Sequence edits in a nanobody against an AbiV family protein

The target is an AbiV family abortive infection protein from Bacillales: MDTKIVYRTDELENAIDYLEQAACYYVDSHSKHRFKWLMIALHGALYGFGVLAIKGSNASATVYKPINSKRLRGLREQVAKYHNESDERYIDMFIQPEHGKLLAIYDVLDKCQDESYMIRFVNSKVLVITEDQRTAIGKMIEFRNQFAHFKPSLYAITGDYNKDIVIPVIKVISELALESNNVMYYEVEQKDRVEKAFYKILKHE

The starting binder is a nanobody (VHH) of 115 residues: QLQLVESGGGLVQAGGSMRLSCAASRNIPLNVMGWHRQAPGKQRELVAEILTPSTDYADSVKGRFTISRDNTKNTVYLQMNSLKVEDTAVYYCAAASLRRLSEYWGQGTQVTVSS

Backbone model:
């Protein structure tokens, strides 16, 4: 009997959802944990649209780190034993990129600024990050990591974090999502959701 | 320095029609274009805007005003029909770049509807 699907998503839907959540928290001035969820949602959206931009249409291997030499030796030994094979070239045909670790967000952003990953189509553009945007991304990642890792600490923030962190990061996301021409939208409604999320943020200011 | 330049305003009798135009001085992507107005002694209000594919109109102008745009020229139009004295205002072109998270405004054009 067919199993009932109760939840379905993919990396594009996940990235759009992170962005929509960021827009929702941005306009919700009364949320007690607004800053925390903004850092989490912005991190997810930036990482997600970065991954979508560098992988293009079918380069999923692009989102994994190279397998380190120790692990590679272990994988080769396992493949050789399982297939009763000693030719390294033949053995390596069974080693998959997914055996490695996913790129960290800084590695994704480095690839987003690299022509070899981002100039894929006639109108493709590399991401350009200003110094202010780089600083804002660094602060956002630091806060997101603190919240995600449950460090035993008291958190208090002052100043205008919308100006210093949130808006600069949102502008980087919008460049990836709307200008790079590397993110594949399969339905017109998907791009419409992205644009409406950014417009919601712009109108609230 | 993007500039929005309105044209087409002036004097018209009630029941008449008028078409406003607004062109961007540079050919940059603008995700949203639209029109606002400010009547004497009142706050500026949205009249109509396009965020493709969606259009949005103030209730007071629905069925009488039509917004359209020519993306090849970064130009937005407002066709105003069945004009009323209450439509008398300065009409401002507005646009937004969602990539830049930036709004741009024109200097405004006077529309005067006489009875």

The site is a helical surface formed by target residues from I167 to E179 and from V188 to L202. In the starting model, binder residues V32, E49, L51 and L98 gather around the target's Y199, while the binder's R99 and L101 reach toward the first of those stretches. Numbering is sequential along each chain, rather than by an antibody scheme.

All structures and outcomes here are computed predictions about the interface, not measurements. Each variant is compared with the parent sequence, meaning the best design so far.

Would you expect E to D at position 49 to help this binder engage the target? No, it is predicted to hinder engagement severely. The binder's E49, in CDR2, lies against the target's Y199 and hydrogen bonds to it. Aspartate keeps the charge but is a carbon shorter, so it may not reach. The variant has no reliable pose in which to check this.

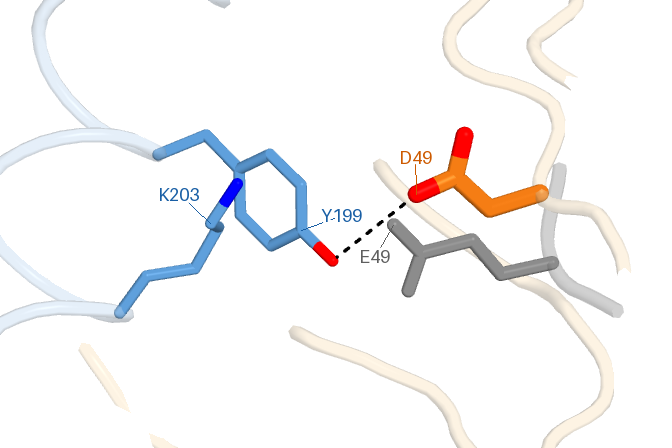
E to D at binder position 49, with the old side chain in gray, the new one in orange and target residues Y199 and K203 in blue. Throughout, dashed lines are the polar contacts of just the one model drawn; the discussion ignores those that don't recur across predictions.

What is V to I at position 32 likely to do to binding? It is predicted to diminish it greatly. The binder's V32, in CDR1, rests against the target's Y199, and with isoleucine the binder cannot be placed with confidence. The space beside the ring may suit the smaller side chain better.

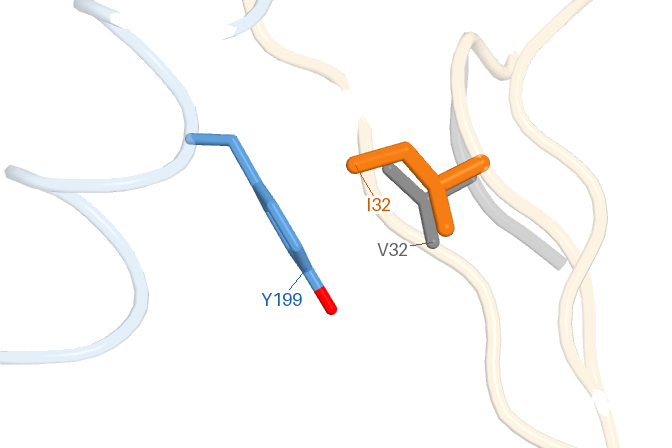
V to I at binder position 32, beside target residue Y199.

Which direction does binding move with E to K at position 49? Downward, in the prediction. Lysine reverses the charge and cannot accept a hydrogen bond from the target's Y199 as glutamate can. The variant's pose is uncertain, so the cause of the drop stays open.

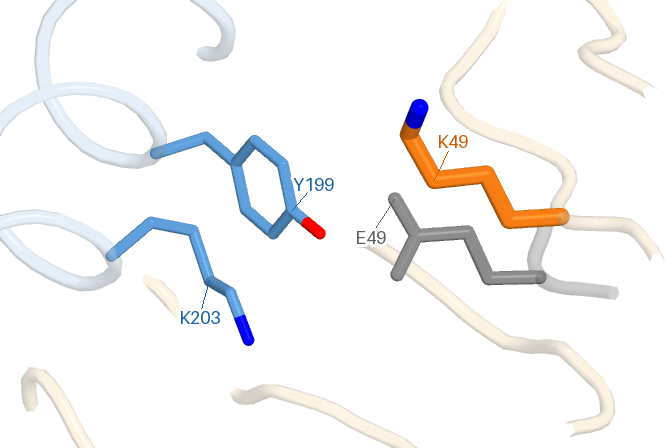
E to K at binder position 49, with target residues Y199 and K203.

Does the variant with S to E at position 102 show enhanced affinity over the parent sequence? Yes, its predicted affinity is enhanced, and E102 is carried forward. This CDR3 position only grazes the target's L202 with either side chain. Elsewhere, the binder's P53 meets the target's V188, and the binder's S54 hydrogen bonds to the target's D192. The benefit may therefore come from a shift in how the nanobody sits.

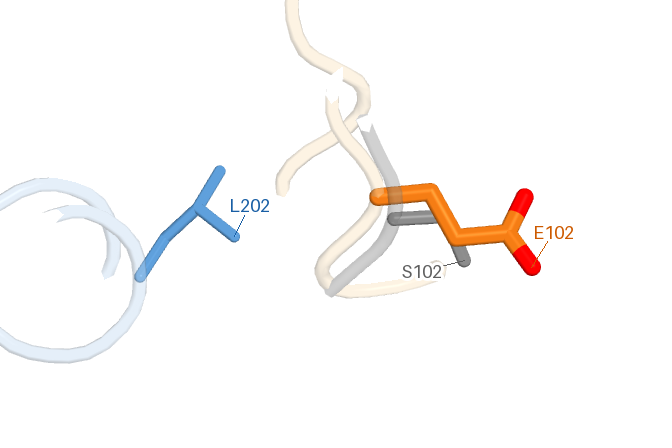
S to E at binder position 102, near target residue L202.

Does E to Y at position 102 weaken binding? Yes, predicted binding falls sharply. The parent's glutamate only brushes the target's L202, yet tyrosine leaves the binder without a dependable pose. A bulky ring may fit poorly at this edge, though so light a contact does not explain the size of the loss.

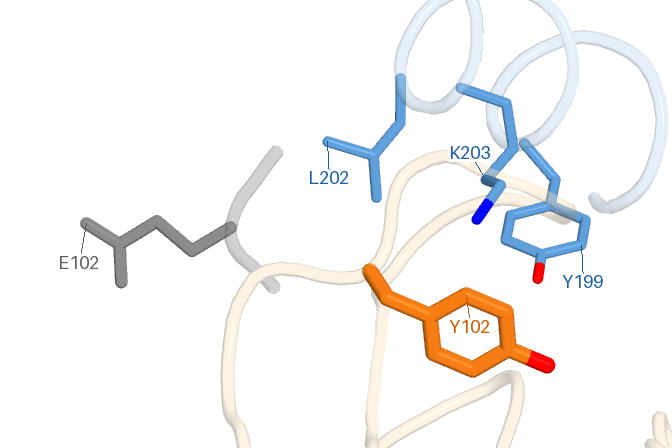
E to Y at binder position 102, laid onto the parent's pose, with target residues Y199, L202 and K203.

Would you expect N to E at position 31 to help this binder engage the target? Yes, it is predicted to help, and E31 joins the parent sequence. The local chemistry does not explain this: in CDR1, a hydrogen bond to the target's E195 gives way to a negative charge near that same acid. The binder's P53 and S54 also lose their contacts around the target's V188 and D192. However, binder residues L51, R99 and L101 gain packing against target residues K196, L178 and F198, respectively, which may outweigh those costs.

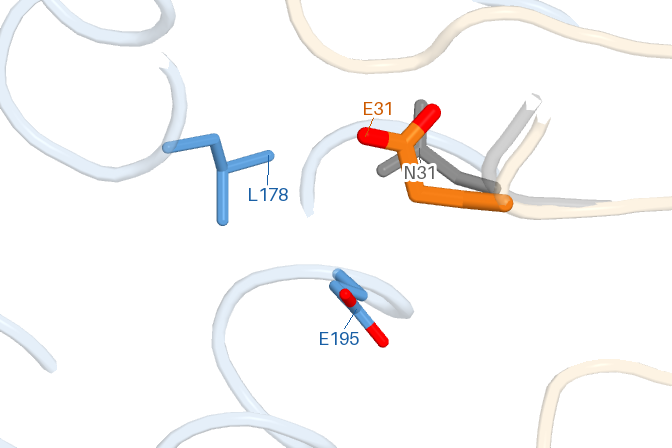
N to E at binder position 31, with target residues L178 and E195.

What is L to Q at position 101 likely to do to binding? The prediction is a large loss. The binder's L101, in CDR3, nestles against the target's I170, K171 and F198, whereas the glutamine variant finds no convincing pose. A polar amide is probably a poor match for this largely nonpolar patch.

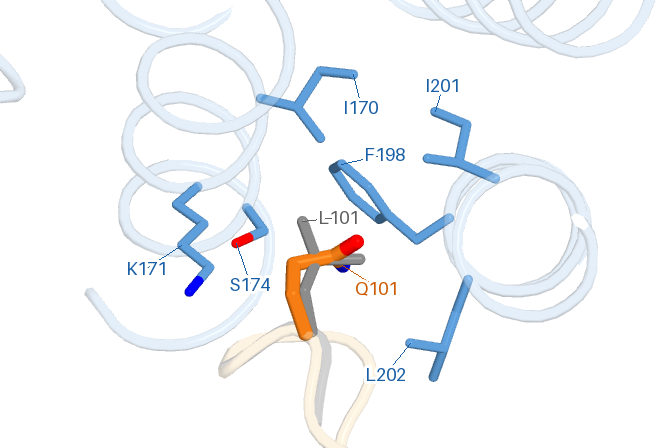
L to Q at binder position 101, laid onto the parent's pose, with target residues including I170, K171 and F198.

Which direction does binding move with E to R at position 31? Steeply downward, as computed. Arginine lies against the target's E195 and replaces the like-charge pairing with a salt bridge, while the binder's L98 gains a backbone hydrogen bond to the target's S174. The binder's R99 loses its packing on the target's L178, but that hardly explains so large a fall. An attractive charge pair does not guarantee a better interface overall.

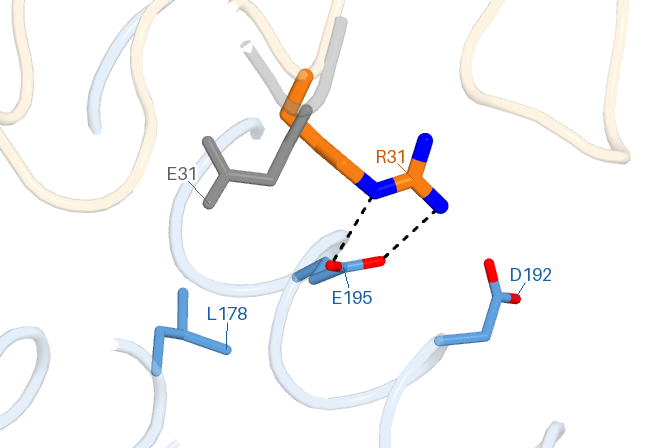
E to R at binder position 31, with target residues L178, D192 and E195.

Does the variant with L to I at position 98 show enhanced affinity over the parent sequence? No, its predicted affinity is diminished. Both side chains at this CDR3 position touch the target's E195, F198 and Y199, but with isoleucine the binder's L101 loses contact with F198. Branching closer to the backbone may nudge the loop out of its best fit.

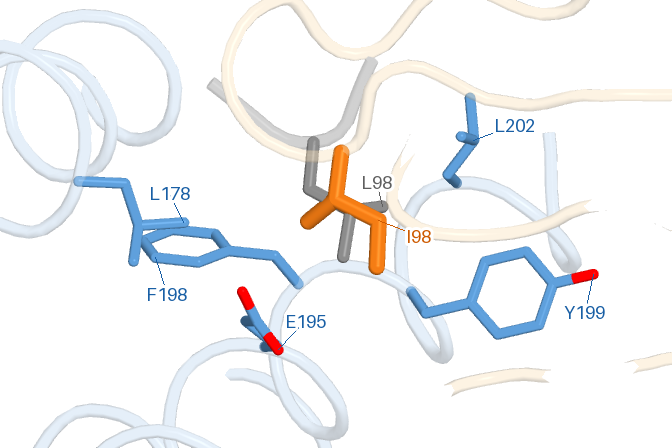
L to I at binder position 98, with target residues including E195, F198 and Y199.

Does E to L at position 49 weaken binding? Yes, by a wide margin in the prediction. Leucine still leans on the target's Y199 but cannot hydrogen bond to it. The binder's P53 and S54 regain the target's V188 and D192, while its E31 no longer sits close to the target's E195 and its L101 parts from the target's F198. Both the missing bond and the altered seating may contribute.

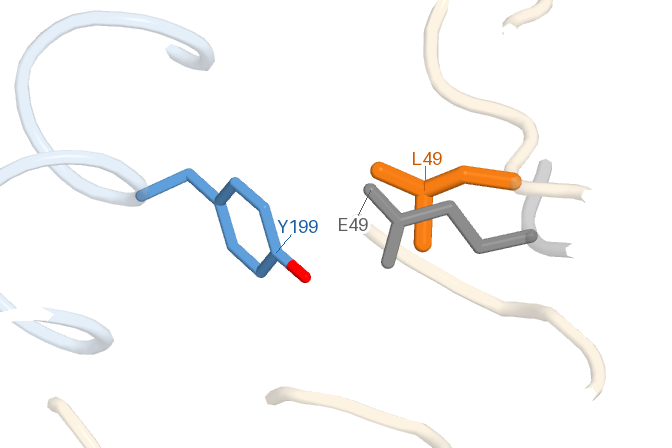
E to L at binder position 49, beside target residue Y199.

Would you expect L to Y at position 101 to help this binder engage the target? No, predicted engagement seems unaffected, and L101 stays. Tyrosine keeps the target's I170 and K171, adds I167, I201 and L202, and hydrogen bonds to the backbone of L202, but gives up F198. The patch appears to accept a larger ring without rewarding its wider reach.

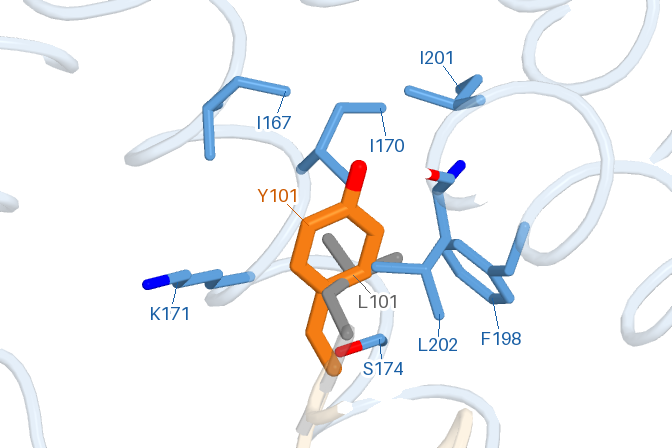
L to Y at binder position 101, with target residues including I167, I170, K171, F198, I201 and L202.

What is L to G at position 101 likely to do to binding? It is expected to diminish it heavily. Glycine removes the side chain that covers the target's I170, K171 and F198, and no trustworthy pose remains. Lost nonpolar packing and a floppier loop are both plausible causes.

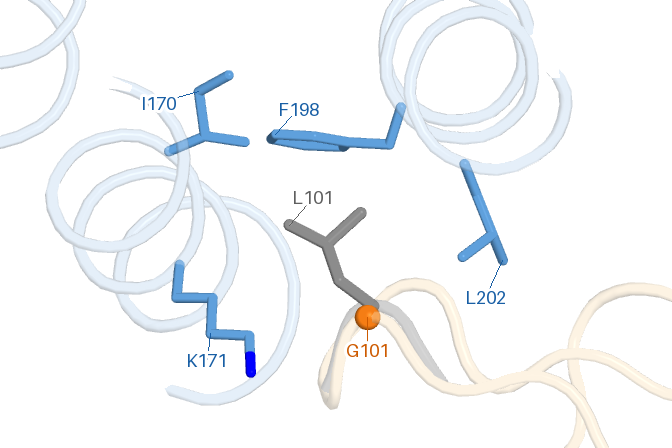
L to G at binder position 101, laid onto the parent's pose, with target residues I170, K171, F198 and L202.

Which direction does binding move with E to T at position 31? Far downward, in the prediction. Threonine removes the negative charge near the target's E195, yet the binder's placement becomes uncertain. Glutamate thus outperforms asparagine, arginine and threonine here, for reasons its own contacts do not reveal.

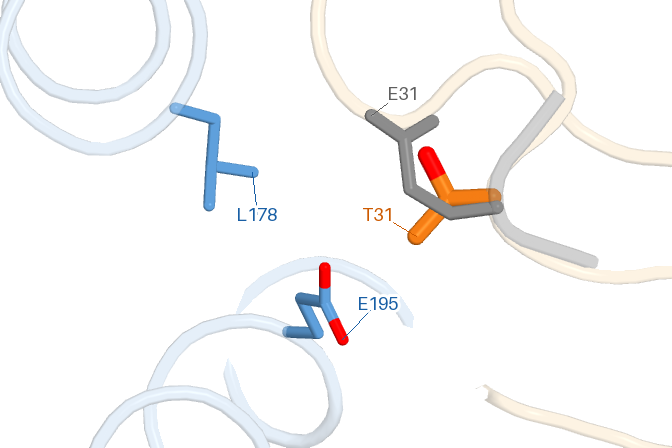
E to T at binder position 31, with target residues L178 and E195.

Does the variant with E to K at position 49 show enhanced affinity over the parent sequence, which now carries E31 and E102? No, predicted affinity is comparable, and E49 stays. Lysine rests on the target's Y199 without the hydrogen bond, and the binder's P53 picks up the target's V188. The same edit sets the starting design back, so its cost seems to depend on the surrounding sequence.

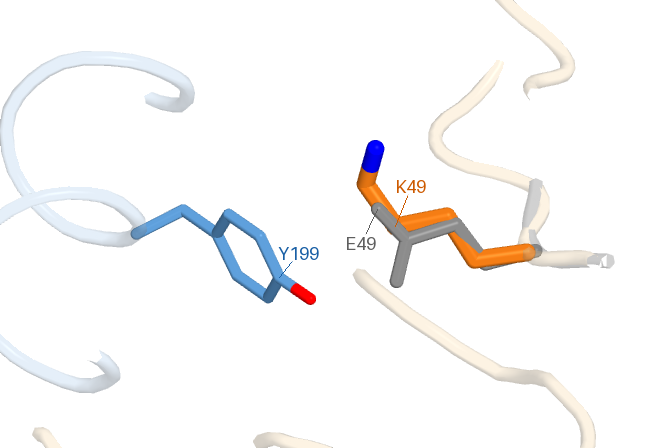
E to K at binder position 49, beside target residue Y199.

Does T to G at position 52 weaken binding? No, it is predicted to strengthen it, and G52 is carried forward. The threonine, in CDR2, only skims the target's D192 and E195, and glycine makes no lasting contact. Meanwhile, the binder's L51 settles against the target's Y199, and its R99 hydrogen bonds to the backbone of the target's L178. A smaller, more flexible residue may let other side chains seat better.

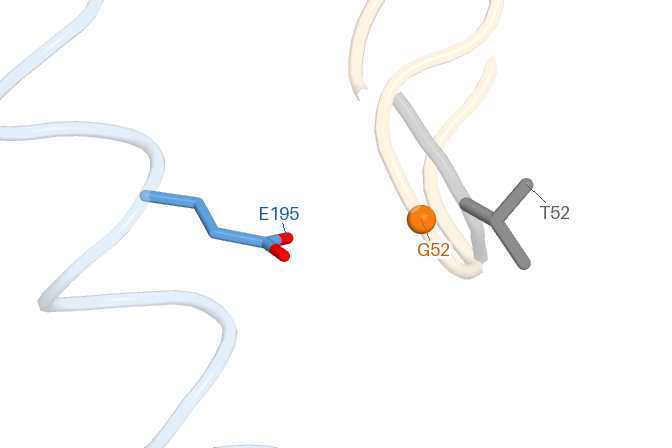
T to G at binder position 52, near target residue E195.

Would you expect V to R at position 32 to help this binder engage the target? No, it is expected to hinder engagement. Arginine keeps valine's contact with the target's Y199 and adds a hydrogen bond, but the binder's E49 loses its packing against that ring. As with isoleucine, a larger residue may crowd this spot.

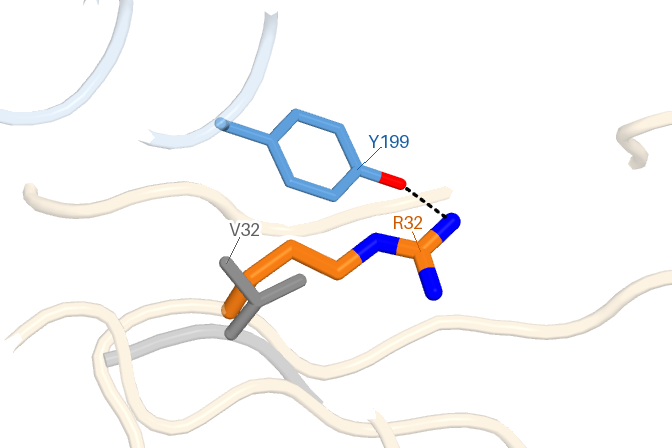
V to R at binder position 32, beside target residue Y199.

What is E to M at position 49 likely to do to binding? Diminish it, according to the prediction. Methionine preserves the packing against the target's Y199 but drops the hydrogen bond. Since leucine also falls short while lysine can be tolerated, a long side chain with a polar tip may matter more than that bond alone.

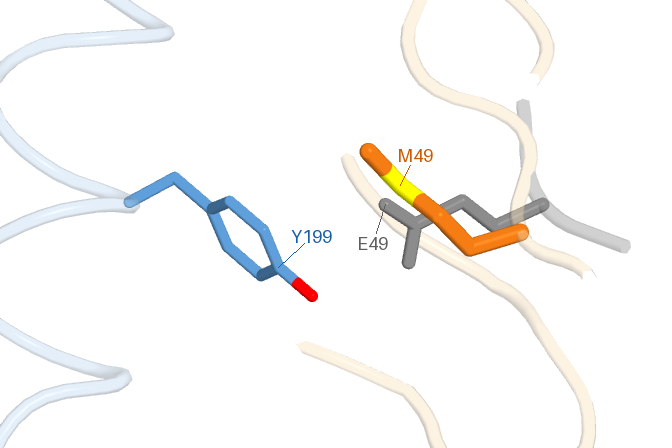
E to M at binder position 49, beside target residue Y199.

The best design overall combines N to E at position 31, T to G at position 52 and S to E at position 102. It is predicted to bind far better than the start, with moderate confidence in the modelled interface.

Its sequence is: QLQLVESGGGLVQAGGSMRLSCAASRNIPLEVMGWHRQAPGKQRELVAEILGPSTDYADSVKGRFTISRDNTKNTVYLQMNSLKVEDTAVYYCAAASLRRLEEYWGQGTQVTVSS

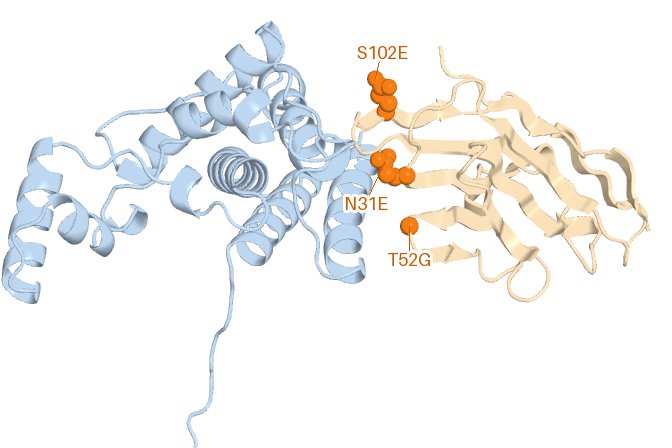
The final complex, with the target in pale blue, the binder in pale orange and the side chains that differ from the start as orange spheres.

What does this target want from a binder? The predictions favor a close fit around the target's Y199, supplied by binder positions 32, 49, 51 and 98. They prefer a compact valine at 32, a glutamate that reaches the tyrosine at 49, and leucine over isoleucine at 98. Binder position 101 needs a substantial hydrophobic side chain, leucine or tyrosine, for the patch around the target's I167, K171 and L202. The binder's L51 lies on the target's E195, K196 and Y199, and its R99 bonds to the target's S174, L178 and E179, although no variant tests either position.

Around that core, the predictions favor glutamate at binder positions 31 and 102 and glycine at 52, apparently through contacts made elsewhere. They argue against larger residues at 32, shorter or nonpolar ones at 49, glutamine or glycine at 101, tyrosine at 102, and arginine or threonine at 31.